# Shaping a minibinder against a bacterial prolyl isomerase

The target is a bacterial peptidyl-prolyl cis-trans isomerase, an enzyme that speeds rotation of the peptide bond preceding proline. Its site combines a hydrophobic patch on a sheet, a short helix and neighbouring loops.

Target sequence: MVNSPASILRRVVFFFGLALSLSANAQQKANPQVVFETSKGSFTVELFADSAPSTVANFLQYAEDDFYQGTIFHRVIPGFVIQGGGFTPELAKKKTRKPIKNEANEENKNLTGTIAMARTSAPDTATSQFFINLTDNPSLDYRSFNKGYAVFGEIIDGMGVVEQISLVDTGMVGRLKDVPEQTIEIRSIKRIDLAPASPEKTEAEE

Starting binder, 76 residues: MTREEEKEKKIKEAEEKYEKHKDDEDYLEEYLTDGLPDDMKMLMGNLLYDYRSGGVSEEKFMKNFREALEVYLEEQ

Backbone model:
């Protein structure tokens, strides 16, 4: 009997339950991911949108605007960091938007393979430049005496490319130290996380 | 000399270097960071900026400077 009270109640409950499930699923989004394509190869970074929301939004806006296209890694220090995203190959500093607040915190450490915002000594001055930690750098972490550097992501694939960048010969150019002798260009930074979740199942089916 | 005495000696030497050079505004940072690894150089530059910008007193700067060195030397 389609008109039983139990049948009517189950249809109403199913409809509301479905709506609640859709709302819950909409809250569970994967972290953004980007691919860096460089003259030394490509690597993939997962961005920590929950812990560094303004930083991730700022970075993604620069990436979407093609700001990073044709910038370089201009400061390379083996065993410490590689830094880029602000200079042209001619070592001209690109014009940037307003700086963002420093989102450094105790939870997101400057560990090997993490990406953080470069800035001046003033904490709230990060714009476009970033660095990748080649080792654990605890003196860069937020503490009571240290405003710290805002980690906003980590490399999830292609760390070997970053290691290759770290080994290039460097020198001084004017006042700039640790400048690669051969330009290391960032060809693009592109977001790739717009595909459906579950990439492991997709790869296993192939 | 004990490990704690060696750390205290290094900290006092760094504090003396600050006192000796604090009026040399153009080179003070270089003097304070000479011989430190790159991450400590960045940290010390930031502490000095906080002081020079009026964000902290000299007393607070010296406390933070000492604490940063203590943490660094303990982690060695």
């Amino acid at each position: 009997m389609v008109n039983s009270p139990a049948s009517i109640l189950r249809r109403v409950v199913f409809f509301f339950g479905l709506a609640l499930s859709l709302s819950a699923n909409a809250q569970q989004k994967a972290n953004p991911q980007v691919v860096f394509e460089t003259s030394k190869g490509s690597f993939t970074v997962e961005l920590f949108a929950d812990s560094a929301p303004s930083t991730v939004a700022n970075f993604l806006q620069y990436a979407e605007d093609d700001f990073y296209q044709g910038t370089i890694f201009h400061r390379v220090i083996p065993g410490f960091v590689i830094q880029g995203g602000g200079f042209t190959p001619e070592l001209a500093k690109k014009k940037t938007r307003k700086p963002i607040k420093n989102e450094a915190n105790e939870e997101n450490k400057n560990l090997t393979g993490t990406i953080a915002m470069a800035r001046t000594s003033a904490p709230d001055t990060a714009t476009s430049q970033f660095f990748i930690n080649l080792t654990d750098n605890p003196s860069l972490d937020y503490r009571s005496f240290n405003k710290g550097y805002a980690v906003f992501g980590e490399i999830i694939d292609g760390m070997g490319v970053v290691e290759q960048i770290s080994l290039v010969d460097t020198g001084m150019v004017g006042r700039l130290k640790d400048v690669p002798e051969q330009t290391i260009e960032i060809r693009s930074i592109k977001r790739i996380d717009l595909a459906p979740a579950s990439p492991e199942k997709t790869e296993a089916e192939e | 000399m004990t490990r704690e005495e060696e750390k205290e000696k290094k900290i006092k030497e760094a504090e003396e270097k600050y006192e000796k050079h604090k009026d040399d505004e153009d080179y003070l940072e270089e003097y304070l960071t000479d011989g430190l690894p790159d991450d400590m150089k960045m940290l010390m530059g930031n502490l000095l900026y906080d002081y020079r910008s009026g964000g902290v007193s000299e007393e607070k700067f010296m406390k933070n400077f000492r604490e940063a060195l203590e943490v660094y030397l303990e982690e060695q």

Every structure and binding outcome here comes from computation, not measurement. The binder meets the target through helices 3 and 4, and each trial mutates the best binder so far, called the working design.

## Trial 1

The mutation is D to H at position 38, where helix 3 rests against target I77 and F80. In the prediction, the change seems to help, and it is kept. H38 has the same partners, and this hydrophobic patch probably prefers a ring to a carboxylate.

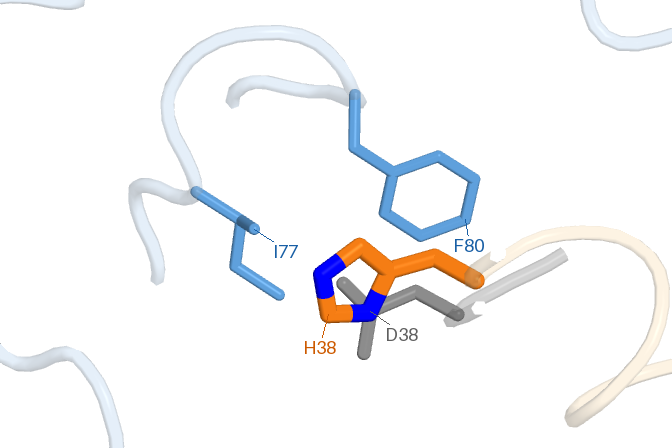
D to H at position 38 beside target I77 and F80, with the old side chain gray, the new orange and target residues blue. Throughout, dashed lines are the polar contacts of just the one model drawn; the text goes by what most predictions agree on, which may be fewer bonds.

## Trial 2

L to Q at position 47 accompanies E to R at position 75. L47 grazes target F145, while E75 forms a salt bridge with target R143. What this variant does to predicted binding is reduce it sharply. Q47 hydrogen-bonds to the F145 backbone, and R75 brushes target P138 and S139. Losing the bridge and several contacts of binder D39 may explain the drop.

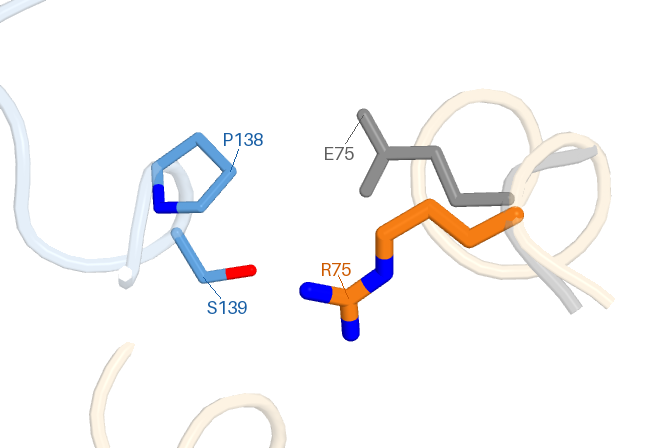
E to R at position 75 near target P138 and S139, with the old binder overlaid on the new pose.

## Trial 3

M to R at position 40 and E to H at position 67 replace residues touching target S139 and F145, respectively. Swap them in and the design ends up a far weaker predicted binder. No reliable pose emerges, so contacts cannot explain why.

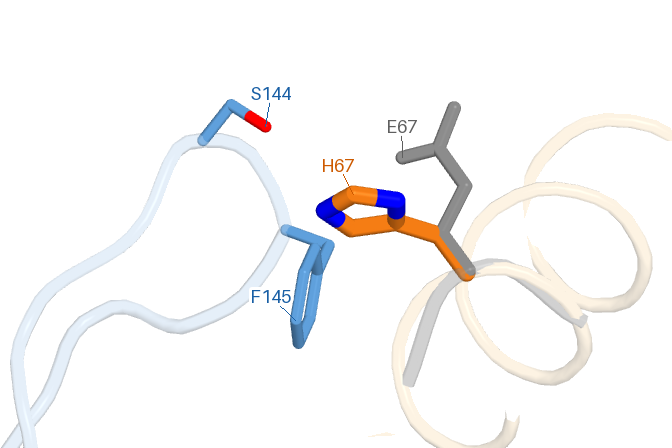
E to H at position 67, overlaid on the earlier pose near target S144 and F145.

## Trial 4

H to Y at position 38 comes with D to T at position 39. H38 covers target I77 and F80; D39 touches target N137 and L140 and hydrogen-bonds to the side chain and backbone of target S139. The variant is predicted to associate far less readily than the working design. Its placement is uncertain, though losing those hydrogen bonds is a plausible cause.

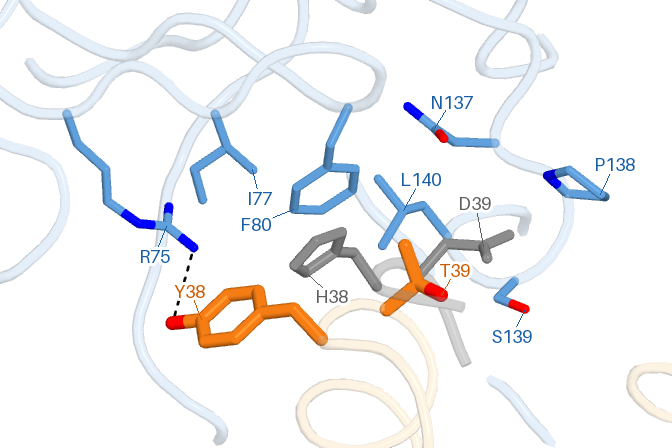
H to Y at position 38 and D to T at position 39 near target I77, F80 and S139.

## Trial 5

M to D at position 40 joins Y to F at position 49. M40 touches target S139, and Y49 lies against target S121 and A122. If these go ahead, the working design is predicted to remain the better binder. The pose changes: D40 has no stable partner, and F49 meets target H74, R75, F87, L176 and V179. Either mutation could be responsible.

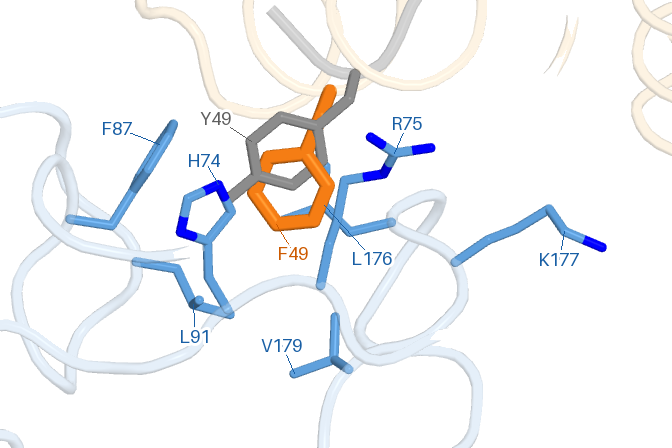
Y to F at position 49 near target H74, F87 and L176, with the old binder overlaid on the new pose.

## Trial 6

The mutations are N to D at position 46 and E to R at position 67. N46 hydrogen-bonds to target S121 and Y149, and E67 leans on target F145. The pair is expected to raise affinity, and both are kept. D46 retains the hydrogen bonds and adds a salt bridge to target R119, while R67 stays on F145. The bridge is a likely contributor, although neither mutation is tested alone.

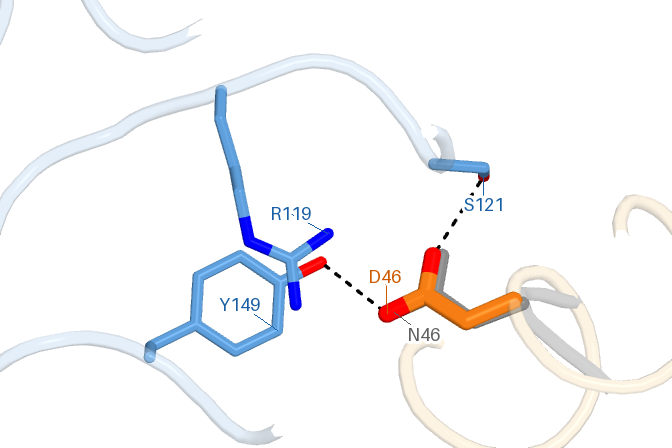
N to D at position 46 with target R119, S121 and Y149.

## Trial 7

V to E at position 71 alters a helix 4 residue touching target R143 and F145. The change seems to do essentially nothing to predicted binding and is set aside. E71 forms a salt bridge with R143 as binder E75 loses its own, suggesting an even trade.

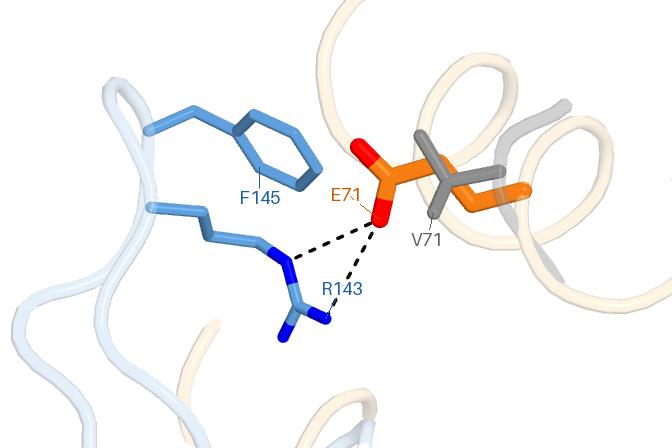
V to E at position 71 with target R143 and F145.

## Trial 8

K to E at position 20 accompanies M to F at position 42. K20, in helix 1, has no lasting target contact, whereas M42 nestles among target F80, L140 and Y149. The effect on computed binding is a large reduction. E20 remains unengaged, and F42 keeps those partners while adding target R75. A rigid ring may fit less well than flexible methionine.

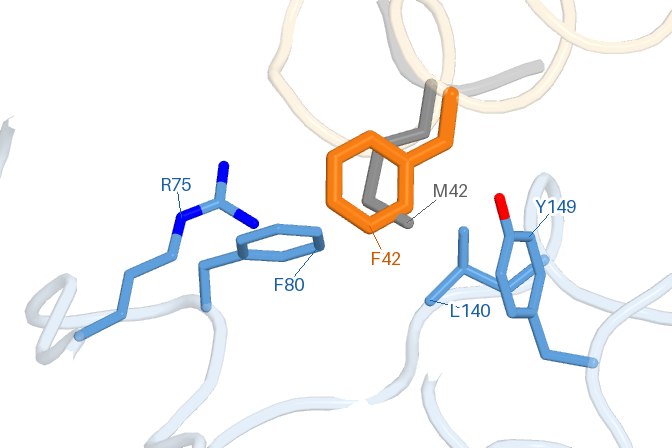
M to F at position 42 among target R75, F80, L140 and Y149.

## Trial 9

D to Q at position 39 and E to W at position 75 replace the acids bonded to target S139 and R143. With both swapped in, the binder ends up much weaker in the prediction. Q39 touches target F80 and S139 without hydrogen bonds, and W75 finds no steady partner. The missing polar bonds probably matter.

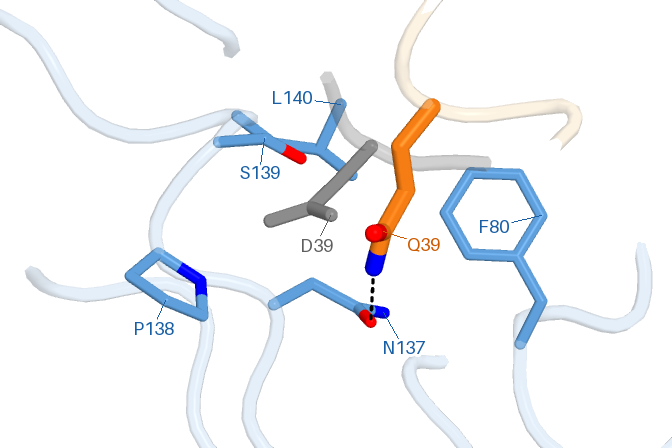
D to Q at position 39 near target F80, S139 and L140.

## Trial 10

G to N at position 45 joins D to V at position 46. G45 skims target S121, while D46 bonds to target R119, S121 and Y149. The modelled variant associates far less readily, with no dependable pose. Valine cannot make those polar bonds, and asparagine may crowd the loop.

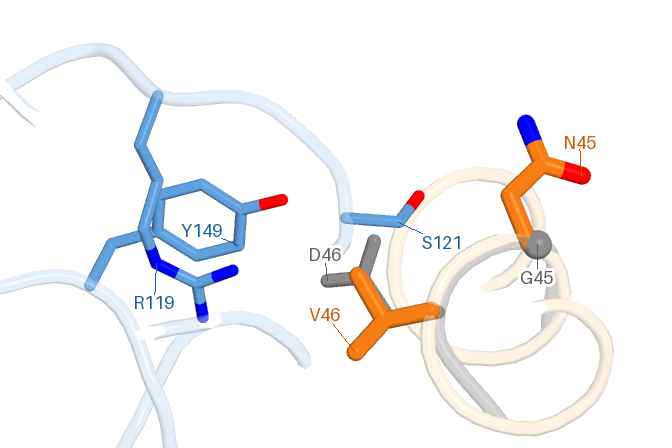
G to N at position 45 and D to V at position 46, overlaid on the earlier pose near target R119, S121 and Y149.

## Trial 11

D to T at position 39 comes with V to F at position 71. D39 grips target S139, and V71 touches target R143 and F145. If both are made, the working design is predicted to stay far ahead. F71 additionally reaches target P138 and S139, but T39 contacts only target F80. The added contacts apparently cannot replace the hydrogen bonds to S139.

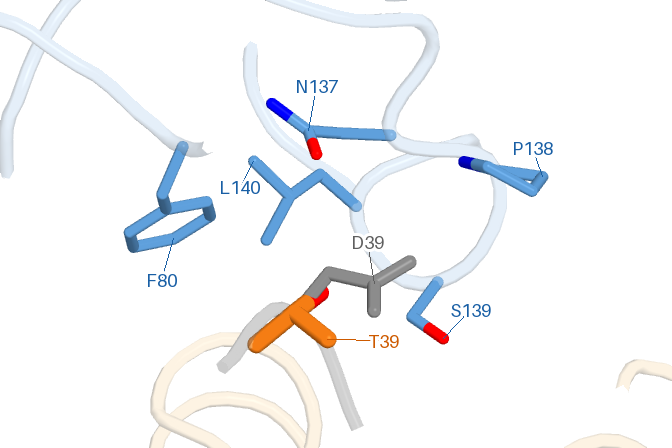
D to T at position 39 near target F80, N137 and S139.

## Trial 12

The mutations are M to Y at position 42 and Y to L at position 49. M42 contacts target F80, L140 and Y149; Y49 contacts target S121 and A122. Together they are expected to lower affinity greatly. Y42 retains only F80 and L49 only S121, suggesting that helix 3 sits less snugly.

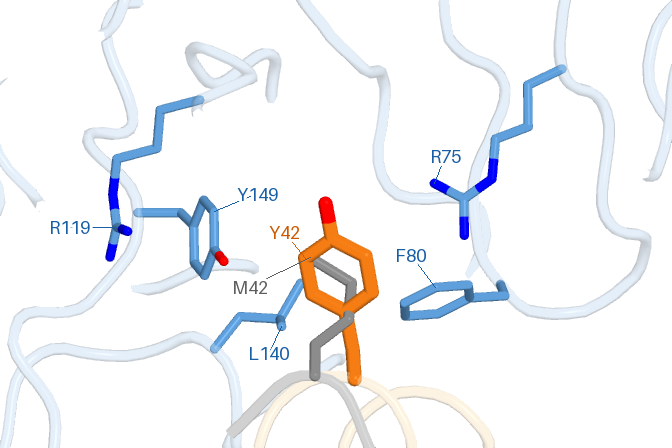
M to Y at position 42 near target F80, L140 and Y149.

## Trial 13

R to Y at position 67 replaces a side chain lying against target F145. The change seems to hurt predicted binding. Y67 still touches F145, so the contacts leave the decline unexplained.

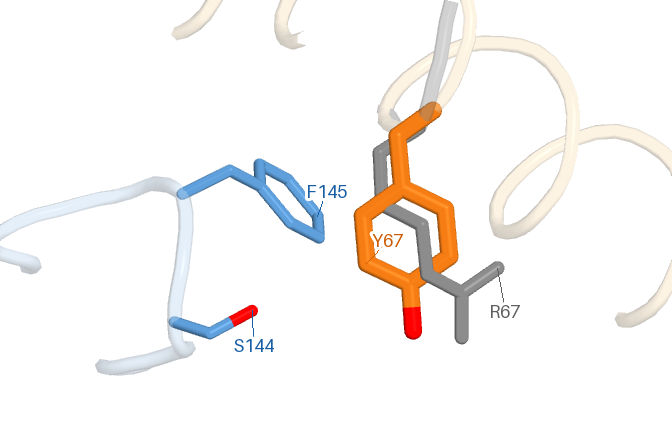
R to Y at position 67 beside target S144 and F145.

## Trial 14

L to F at position 43 accompanies N to F at position 64. L43 meets target S139 and N146, and N64 meets target F145. What the pair does to modelled binding is weaken it severely. No trustworthy pose results; the rings may be too bulky here.

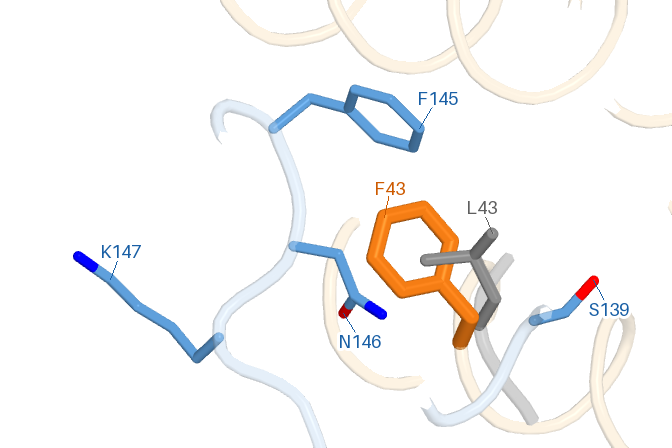
L to F at position 43, overlaid on the earlier pose near target S139, F145 and N146.

## Trial 15

D to S at position 39 and E to R at position 75 change the partners of target S139 and R143. Swap them in and the predicted binder ends up weaker. S39 on the binder touches target F80 and L140 without the former hydrogen bonds, while R75 meets target P138 close to R143. Lost bonds and charge repulsion may both contribute.

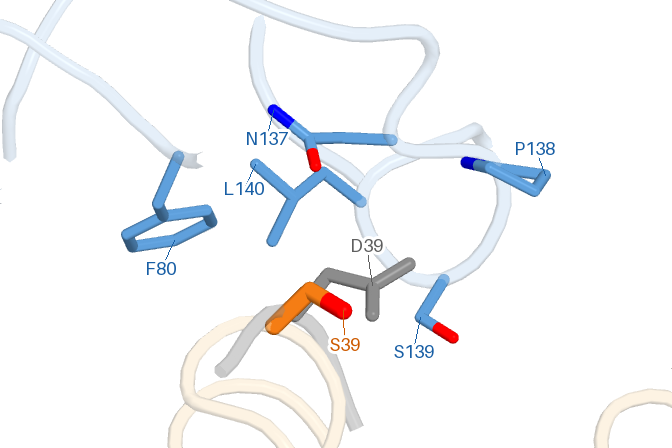
D to S at position 39 near target F80, S139 and L140.

## Trial 16

R to V at position 67 shortens a neighbour of target F145. This variant is predicted to associate less readily than the working design. V67 still reaches F145, but binder D46 loses its packing against target Y149, perhaps reflecting a small shift.

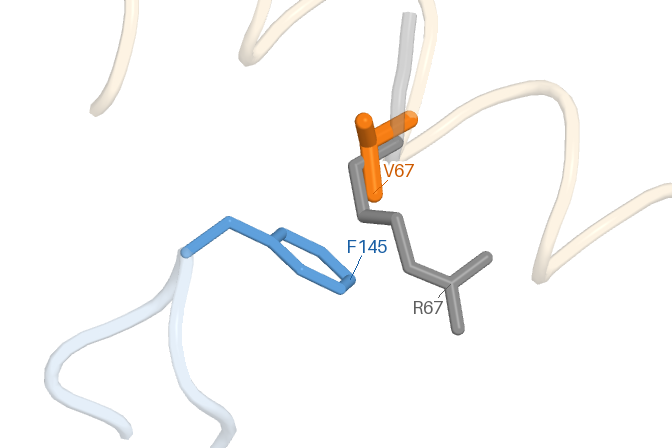
R to V at position 67 beside target F145.

## Trial 17

V to E at position 71 joins E to R at position 75. V71 touches target R143 and F145, and E75 pairs with R143. If these go ahead, the working design is predicted to be outperformed, so both are kept. E71 takes over the salt bridge, while R75, although near R143, touches target P138 and hydrogen-bonds to target S139. Binder L47 also gains contact with target F145 and N146.

E71 alone makes little difference in trial 7, so the gain needs R75. Plausibly, E71 offsets the charge of R143 and frees position 75 for another role.

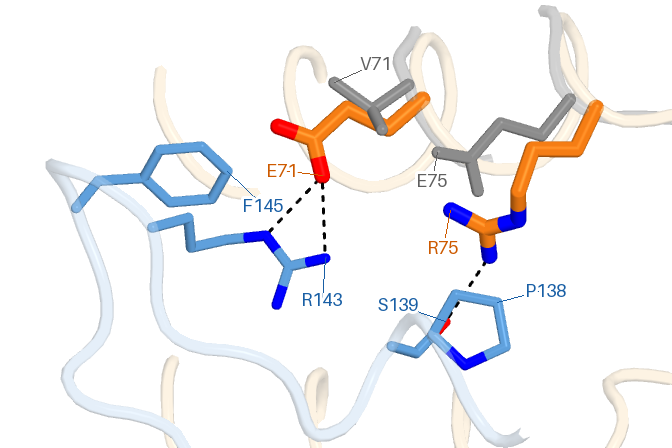
V to E at position 71 and E to R at position 75 with target P138, S139, R143 and F145.

## Trial 18

R to L at position 67 replaces a residue that now hydrogen-bonds to target S144 besides touching target F145. The mutation is expected to leave affinity about intact and is not adopted. L67 keeps only the F145 contact, suggesting that the hydrogen bond is dispensable.

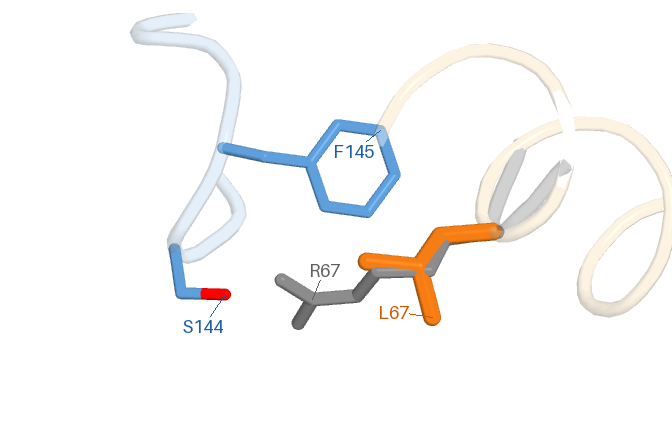
R to L at position 67 beside target S144 and F145.

## The final design

The best design comes from trial 17 and carries H38, D46, R67, E71 and R75. It is predicted to bind far better than the start, with a confidently modelled interface.

Final sequence: MTREEEKEKKIKEAEEKYEKHKDDEDYLEEYLTDGLPHDMKMLMGDLLYDYRSGGVSEEKFMKNFRRALEEYLERQ

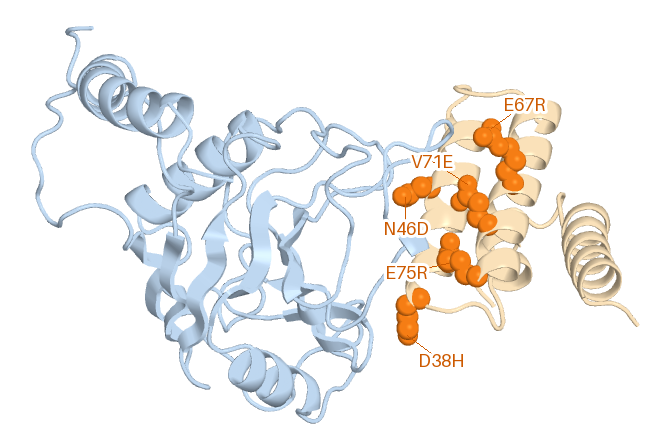
The final complex, with the target pale blue, the binder pale orange and mutated side chains as orange spheres.

## What this target wants

On binder helix 3, the predictions favor histidine at 38 and methionine at 42 against the hydrophobic patch around target F80. They favor aspartate at 39 for target S139, and at 46 for target R119, S121 and Y149, with binder L43 and Y49 packing alongside.

On helix 4, they favor glutamate at 71 for target R143, combined with arginine at 75. At 67, against target F145, arginine or leucine serves, while tyrosine and valine fare worse than arginine.

The predictions argue against replacing binder D39 or M40, placing aromatic rings at 42, 43 or 64, and making 46 hydrophobic, though each of these cautions rests on paired mutations.